Engineer: The target is a bacterial proteic killer suppression protein: MIKSFRDRRTAAIARGTPSRKLPRDIQRTALKKLRQLEAATNLDDLRIPPGNRLEALRGNREGQHSIRINSQWRICFRFHDGDAHDVEIVDYH

The starting binder is a nanobody: QLQLVESGGGLVQAGGSMRLSCAASRNIDDIIMGWHRQAPGKQRELVAKIYFDFAAIADSVKGRFTISRDNTKNTVYLQMNSLKVEDTAVYYCAARWLYGTPAYWGQGTQVTVSS

Modelled complex:
């Protein structure tokens, strides 16, 4: 389950509140992906559906993973002990 | 308001199978549905969760239990196979709408696995 968020706009989407700081066209999909992340108990659960494109991140985000919202936007998080931490909607332009 | 009614529990021999049902009083499409269990003297533990076509199964029952739903009946199922004595518990249906909201709980159904 989700234990923490990196920022307020991601937390707002997860609570079902629209955010003016995110493109309108991604917010429904972002909420759906956040609910999948809330429901997950293992990292491998997130490999399905394959459109999530679960990825281990490197560099400045070493120790994080991401799942895709679309070609530009992702949800980044740390996952351990069955929980997601520091959950963040990120622009990967 | 959401009401959850569990059914399908009872007595089964080890190695047997059983299916639990959880009927919801409303549409469940946007709801994270789940099963938890509590054995005597132990804390309640997660068994499985489902949201649309996404399902997560606890490691302790992976490969033996599956979760599914029937959208036409607003019902979630827990299929339990290869049952063990340690699966003996009260099984609870749970529902959660949004992050940060309280979960709704059913009254529970007893599952007893005899050797």
């Amino acid at each position: 389950m989700i234990k923490s968020f990196r920022d307020r706009r991601t937390a707002a989407i997860a609570r079902g509140t629209p955010s003016r700081k995110l493109p309108r066209d991604i917010q429904r999909t972002a909420l759906k992906k956040l609910r999948q992340l809330e429901a997950a108990t293992n990292l491998d659960d997130l490999r399905i559906p394959p459109g999530n494109r679960l990825e281990a991140l490197r560099g400045n985000r070493e120790g994080q993973h991401s799942i895709r919202i679309n070609s530009q936007w992702r949800i980044c998080f740390r996952f351990h002990d069955g929980d997601a931490h520091d959950v963040e909607i990120v622009d990967y332009h | 308001q959401l009401q959850l009614v569990e059914s399908g529990g009872g007595l089964v021999q080890a190695g047997g199978s059983m299916r639990l049902s959880c009927a919801a009083s409303r549409n469940i499409d946007d709801i994270i549905m789940g099963w938890h269990r509590q054995a005597p003297g132990k804390q309640r533990e997660l068994v499985a969760k489902i949201y649309f076509d996404f399902a997560a199964i606890a490691d302790s029952v992976k490969g033996r239990f599956t979760i599914s739903r029937d959208n036409t009946k607003n019902t979630v199922y827990l299929q339990m196979n290869s049952l063990k004595v340690e699966d003996t518990a009260v099984y609870y249906c749970a529902a959660r709408w949004l992050y940060g909201t309280p979960a709704y709980w059913g009254q529970g159904t007893q599952v007893t696995v005899s050797s």

Where do they meet?

Analyst: Mainly along the target helix from Leu31 to Ala39. With each chain numbered sequentially, the binder's CDR1 meets target Arg35 and Glu38, CDR2 follows the helix toward Thr41, and CDR3 reaches Ile2, Phe5, Ala14 and Arg15. All structures and binding effects here are computed, not measured.

Engineer: Suppose the first step puts leucine in place of Tyr51 and arginine in place of Phe52. Is that an upgrade?

Analyst: No, a predicted downgrade. Both CDR2 rings lie against target Lys32, and Tyr51 also touches Gln36 and hydrogen-bonds to Arg35. Leucine's side chain cannot make that bond, though the variant has no reliable placement to inspect.

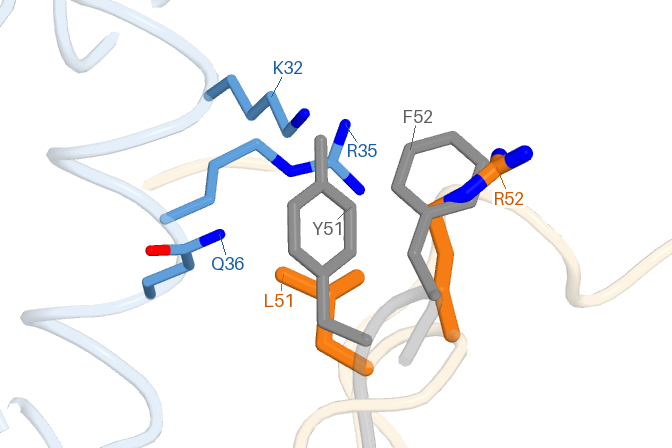
Leu51 and Arg52 in orange, the old side chains in gray, and target Lys32, Arg35 and Gln36 in blue. In every panel, a dashed line is a polar contact in that particular model; only those that persist from model to model count as bonds in the text.

Engineer: Does isoleucine in place of Leu98, with phenylalanine in place of Tyr99, outperform the start?

Analyst: No, it is predicted to underperform. In CDR3, Leu98 touches target Arg15, while Tyr99 sits among Ile2, Phe5, Ala14 and Arg15. Altered branching or the missing hydroxyl may matter, but the new contacts are uncertain.

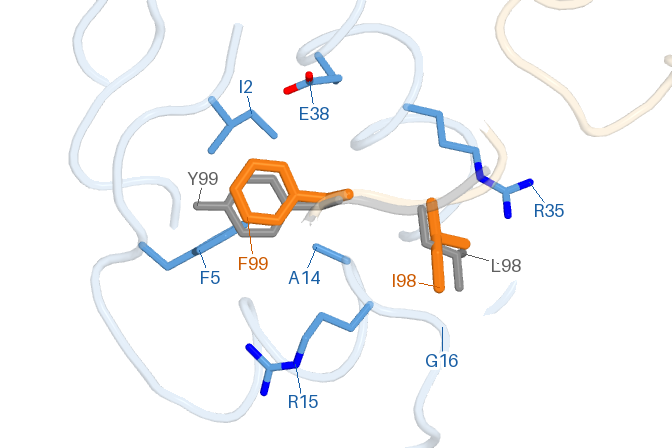
Ile98 and Phe99 with target Ile2, Phe5, Ala14 and Arg15.

Engineer: Should asparagine in place of Ala56, with phenylalanine in place of Tyr99, count as a downgrade?

Analyst: Yes, a large predicted downgrade. CDR2's Ala56 rests against target Thr41, where asparagine may be too bulky. Without a dependable pose, that remains an inference.

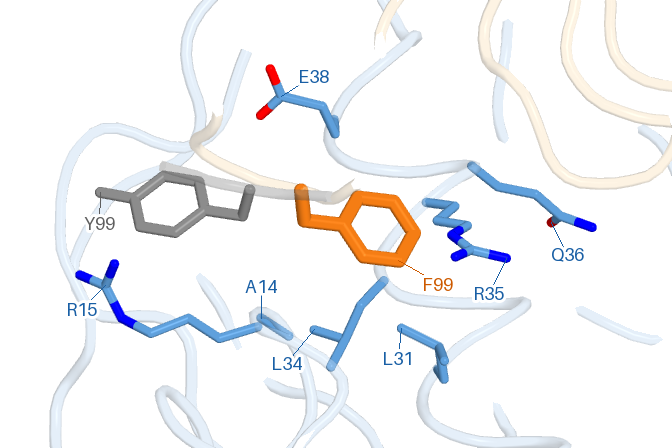
Phe99, laid onto the earlier pose, with target Ala14, Arg15 and Arg35.

Engineer: Suppose glutamate goes in place of Ile32, again with phenylalanine in place of Tyr99. An upgrade?

Analyst: No, a steep computed downgrade, with no clear placement. CDR1's Ile32 lies against target Arg35 and Glu38, and the latter could repel another acid.

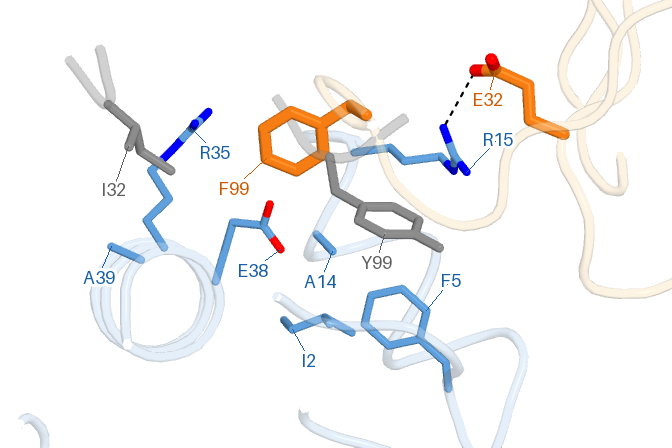
Glu32 and Phe99 with target Phe5, Arg35 and Glu38.

Engineer: Does arginine in place of Phe52, with methionine in place of Tyr99, outperform the start?

Analyst: Yes, by a wide predicted margin, and both mutations carry forward. Met99 keeps target Ile2 and Ala14, trades Phe5 and Arg15 for Leu34, Arg35 and Glu38, and forms a backbone-to-backbone hydrogen bond with Ala14. Its flexible, nonpolar chain may fit where a rigid ring cannot. Arg52 brings a like charge near target Lys32, which looks unhelpful, but neither mutation is tested alone.

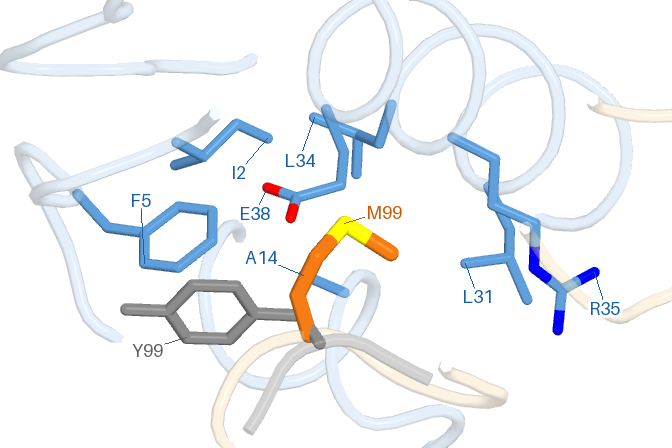
Met99 with target Ile2, Ala14, Leu34, Arg35 and Glu38.

Engineer: Is leucine in place of Ile32, with proline in place of Arg96, a downgrade from the best design so far?

Analyst: Yes, a large one in the predictions. Pro96 gives up CDR3's salt bridge to target Glu38, and Leu32 touches Ala39 instead of Arg35. The backbone bond from binder Trp97 to Arg35 also goes, and a new one from binder Gly100 to Glu38 apparently cannot compensate.

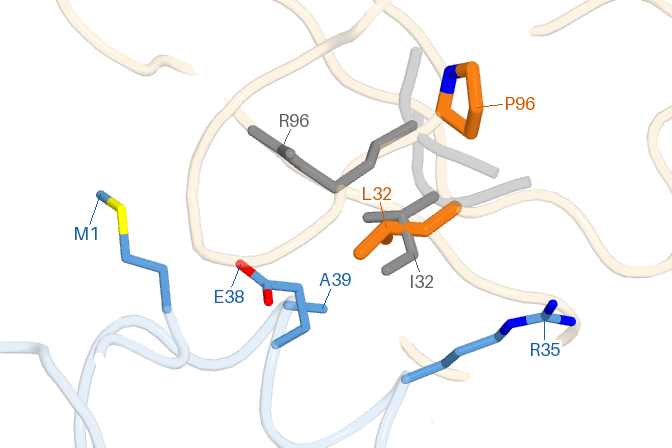
Leu32 and Pro96 with target Arg35, Glu38 and Ala39.

Engineer: Suppose we put tyrosine in place of Ala56 and lysine in place of Ala58. Would binding improve?

Analyst: No, it is expected to fall sharply. Ala56 fits against target Ala40 and Thr41, whereas tyrosine only grazes Ala39 and Thr41. Position 58 has no lasting contact either way. Binder Asp59 loses its hydrogen bond to target Asn42, suggesting that added bulk shifts the nanobody.

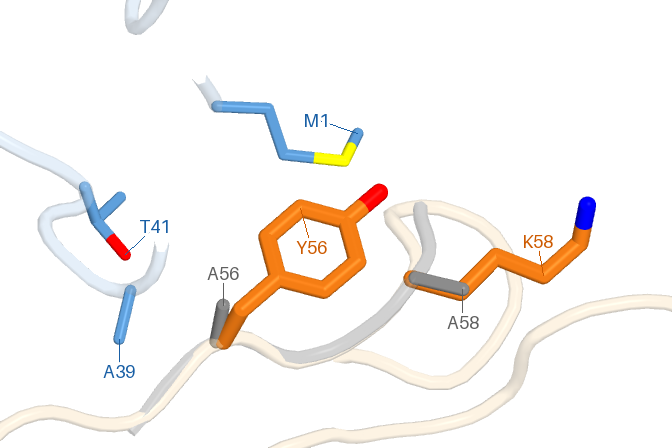
Tyr56 and Lys58 with target Ala39 and Thr41, the old binder laid onto the new pose.

Engineer: Does aspartate in place of both Ile32 and Met99 outperform the best design so far?

Analyst: No, it underperforms badly in the predictions, and its position is unresolved. Both original side chains touch target Glu38, so charge repulsion plausibly replaces nonpolar packing.

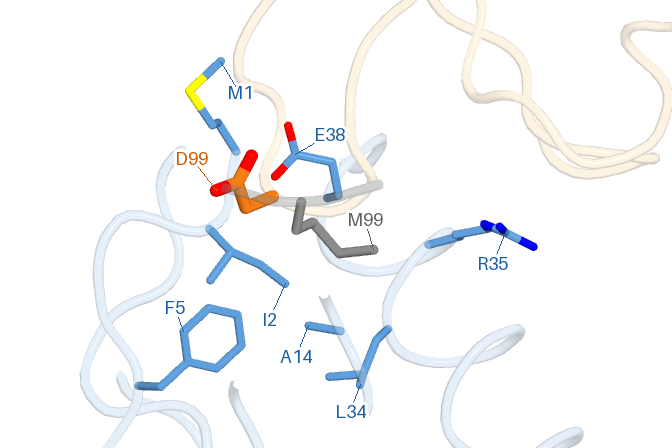
Asp99, laid onto the earlier pose, with target Ile2, Leu34 and Glu38.

Engineer: Should tyrosine in place of Lys49, with aspartate in place of Met99, be considered a downgrade?

Analyst: Yes, a severe computed one. CDR2's Lys49 hydrogen-bonds to the backbone of target Glu38 and touches Ala39. Tyrosine may miss that bond, and aspartate seems ill suited beside target Ile2 and Leu34, though no trustworthy pose shows this.

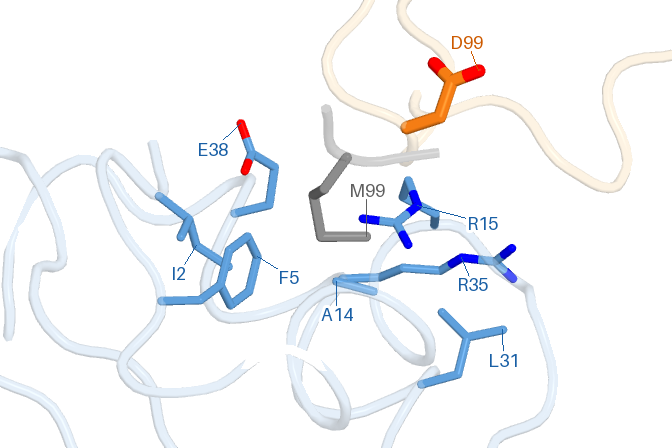
Asp99 with target Ile2, Ala14 and Glu38.

Engineer: Suppose tyrosine in place of Lys49 comes with phenylalanine in place of Met99. An upgrade?

Analyst: No, a large predicted downgrade, with uncertain geometry. Keeping position 99 nonpolar is not enough here, perhaps because the bond from Lys49 to the target backbone is still disrupted.

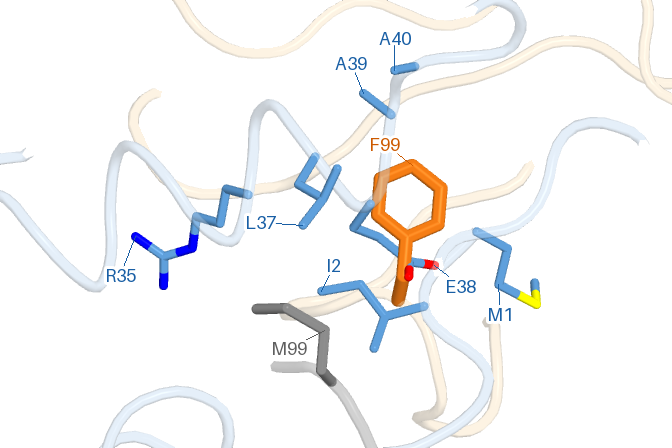
Phe99, laid onto the earlier pose, with target Ile2, Arg35 and Glu38.

Engineer: Does tyrosine in place of Arg96, with phenylalanine in place of Met99, do better?

Analyst: No, it is modelled to underperform. The salt bridge to target Glu38 disappears. Phe99 touches target Phe5 and Arg15, as the original tyrosine does, but lacks methionine's Leu34 contact and backbone bond to Ala14.

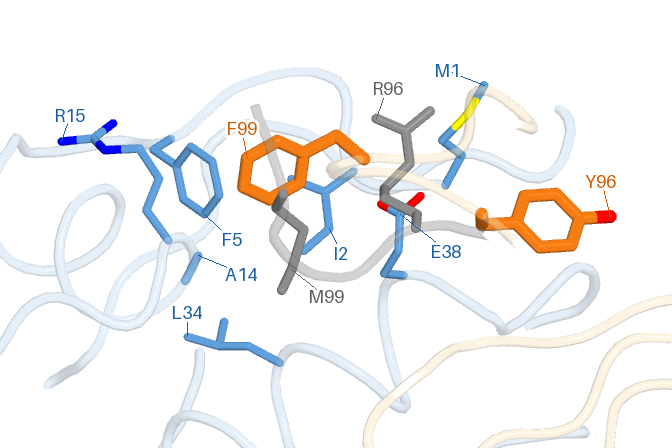
Tyr96 and Phe99 with target Phe5, Ala14, Arg15 and Glu38.

Engineer: Is aspartate in place of Tyr51, with tyrosine in place of Ala58, a downgrade?

Analyst: Yes, a large predicted one, without a settled pose. An acid might seem to suit target Lys32 and Arg35, but their long side chains may need the broad surface of Tyr51 more. Ala58 has no stable contact to lose.

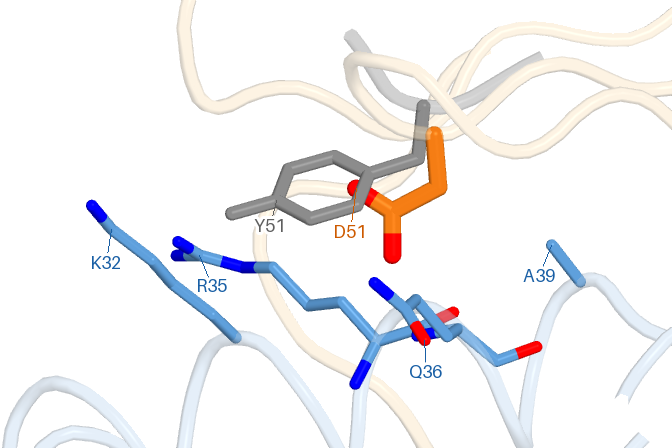
Asp51, laid onto the earlier pose, with target Lys32, Arg35 and Gln36.

Engineer: Suppose a step puts leucine in place of Tyr51 and glutamate in place of Trp97. Would that help?

Analyst: No, predicted binding drops greatly, and the placement is unclear. The ring against target Lys32 is removed again. Trp97 bonds to target Arg35 through its backbone, so the contacts don't explain what its side chain contributes.

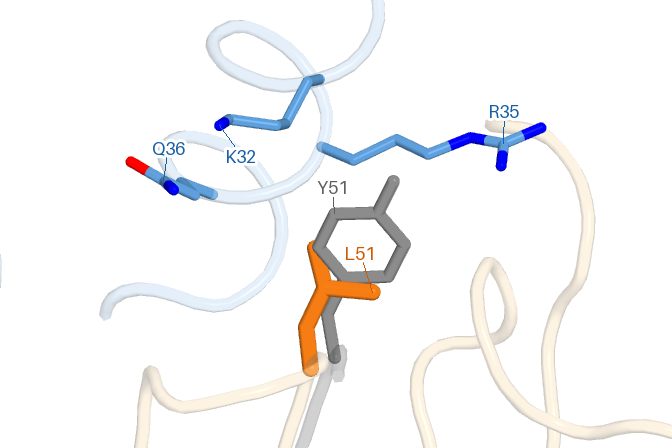
Leu51 with target Lys32, Arg35 and Gln36.

Engineer: Does glutamine in place of Ile32, with tyrosine in place of Leu98, outperform the best design so far?

Analyst: No, it is predicted to fall far short. Glutamine may pack less well against target Arg35 and Glu38, and tyrosine may crowd Arg15, but the new contacts cannot be read reliably.

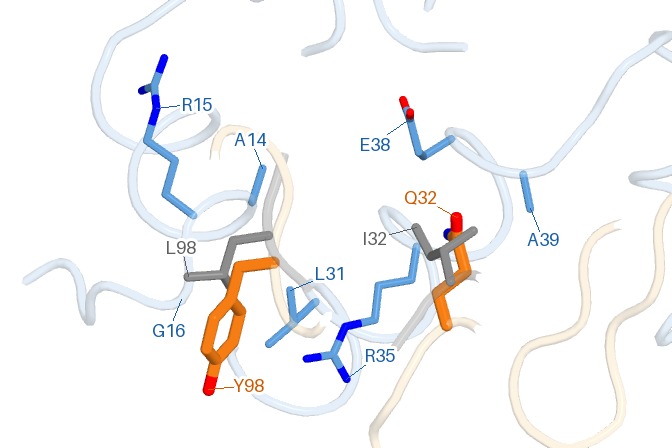
Gln32 and Tyr98 with target Arg15, Arg35 and Glu38.

Engineer: Should arginine in place of Lys49, with tyrosine in place of Phe54, count as a downgrade?

Analyst: No, a predicted upgrade, and both mutations are kept. Arg49, still a long, positive hydrogen-bond donor, preserves the bond to target Glu38's backbone and the Ala39 contact. In CDR2, Tyr54 keeps target Gln36 but leaves Ala39, Ala40, Asp45 and Leu46 for Ile48 and Pro49. That nonpolar loop surface may suit the ring, though either mutation could supply the gain.

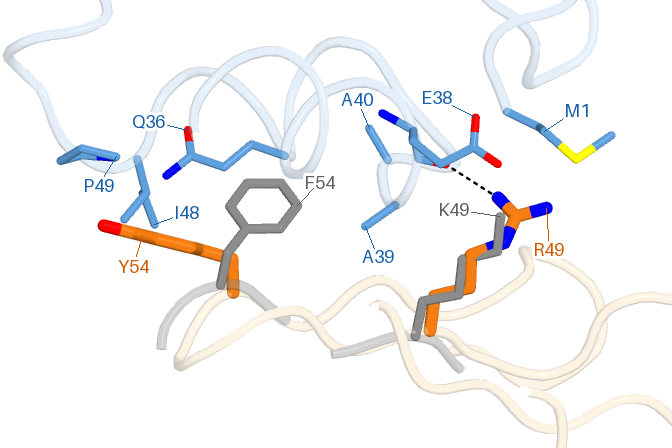
Arg49 and Tyr54 with target Gln36, Glu38, Ile48 and Pro49.

Engineer: Suppose tryptophan goes in place of Tyr51, and phenylalanine in place of Tyr54. An upgrade?

Analyst: No, a computed downgrade. Trp51 keeps the same target neighbors and Phe54 returns to its earlier ones. Despite some new contacts elsewhere, binder Asp30 loses its salt bridge and backbone bond to target Arg35, which may explain the decline.

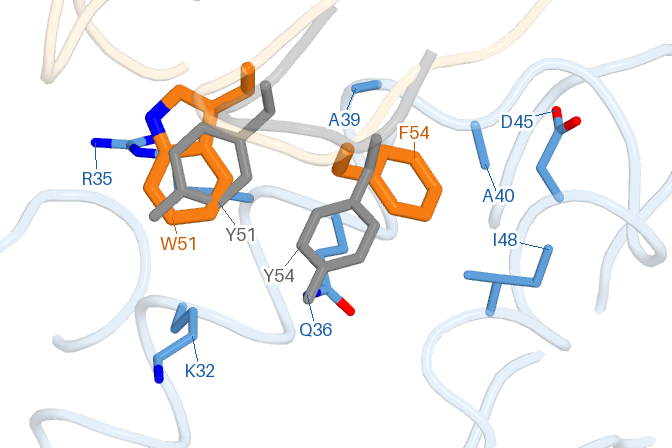
Trp51 and Phe54 with target Lys32, Arg35, Gln36 and Asp45.

Engineer: Does valine in place of Arg49, with tryptophan in place of Leu98, come out ahead?

Analyst: No, far behind in the predictions, with no dependable placement. Valine's side chain cannot hydrogen-bond to target Glu38, and tryptophan may be too large beside Arg15.

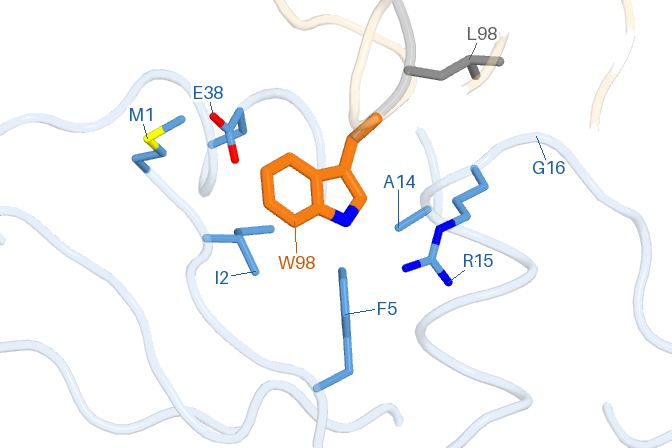
Trp98 with target Ala14, Arg15 and Gly16.

Engineer: Is leucine in place of Ile32, with serine in place of Ala56, a downgrade?

Analyst: Yes, a large predicted one, although Ser56 adds hydrogen bonds to target Thr41 and Asp45. Leu32 again loses target Arg35, as does the backbone of binder Asp30, while binder Tyr51 leaves Lys32. Those losses seem to outweigh the new bonds.

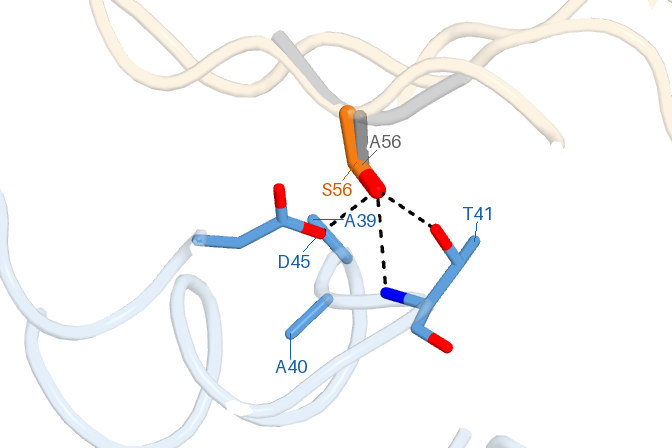
Ser56 with target Ala40, Thr41 and Asp45.

Engineer: Which design is best overall?

Analyst: The one with Arg49, Arg52, Tyr54 and Met99, confidently placed and predicted to bind far better than the start: QLQLVESGGGLVQAGGSMRLSCAASRNIDDIIMGWHRQAPGKQRELVARIYRDYAAIADSVKGRFTISRDNTKNTVYLQMNSLKVEDTAVYYCAARWLMGTPAYWGQGTQVTVSS

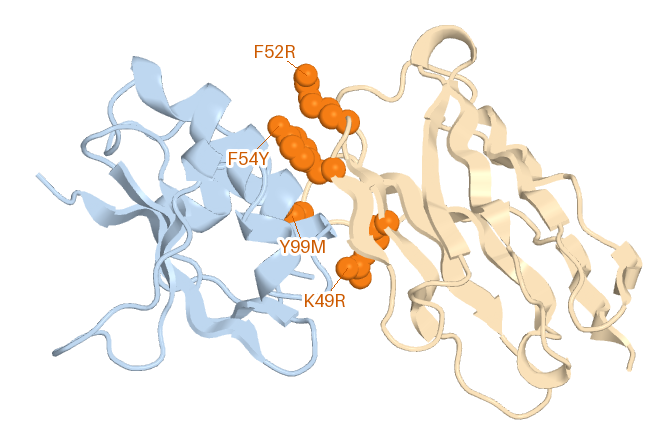
The final complex, target pale blue and binder pale orange, with mutated side chains as orange spheres.

Engineer: What does this target want from a binder?

Analyst: The predictions favor a firm hold on target Arg35 and Glu38: acidic Asp30 and basic Arg96 for salt bridges, isoleucine at binder position 32 touching both, and a long hydrogen-bond donor at 49. They also favor tyrosines at 51 and 54, a small alanine at 56, leucine at 98 and flexible, nonpolar methionine at 99. They disfavor variants with acids at 32, 51 or 99, bulk at 56 or 98, or new bonds gained at the expense of target Arg35. Since the mutations come in pairs, each single-position preference remains an inference.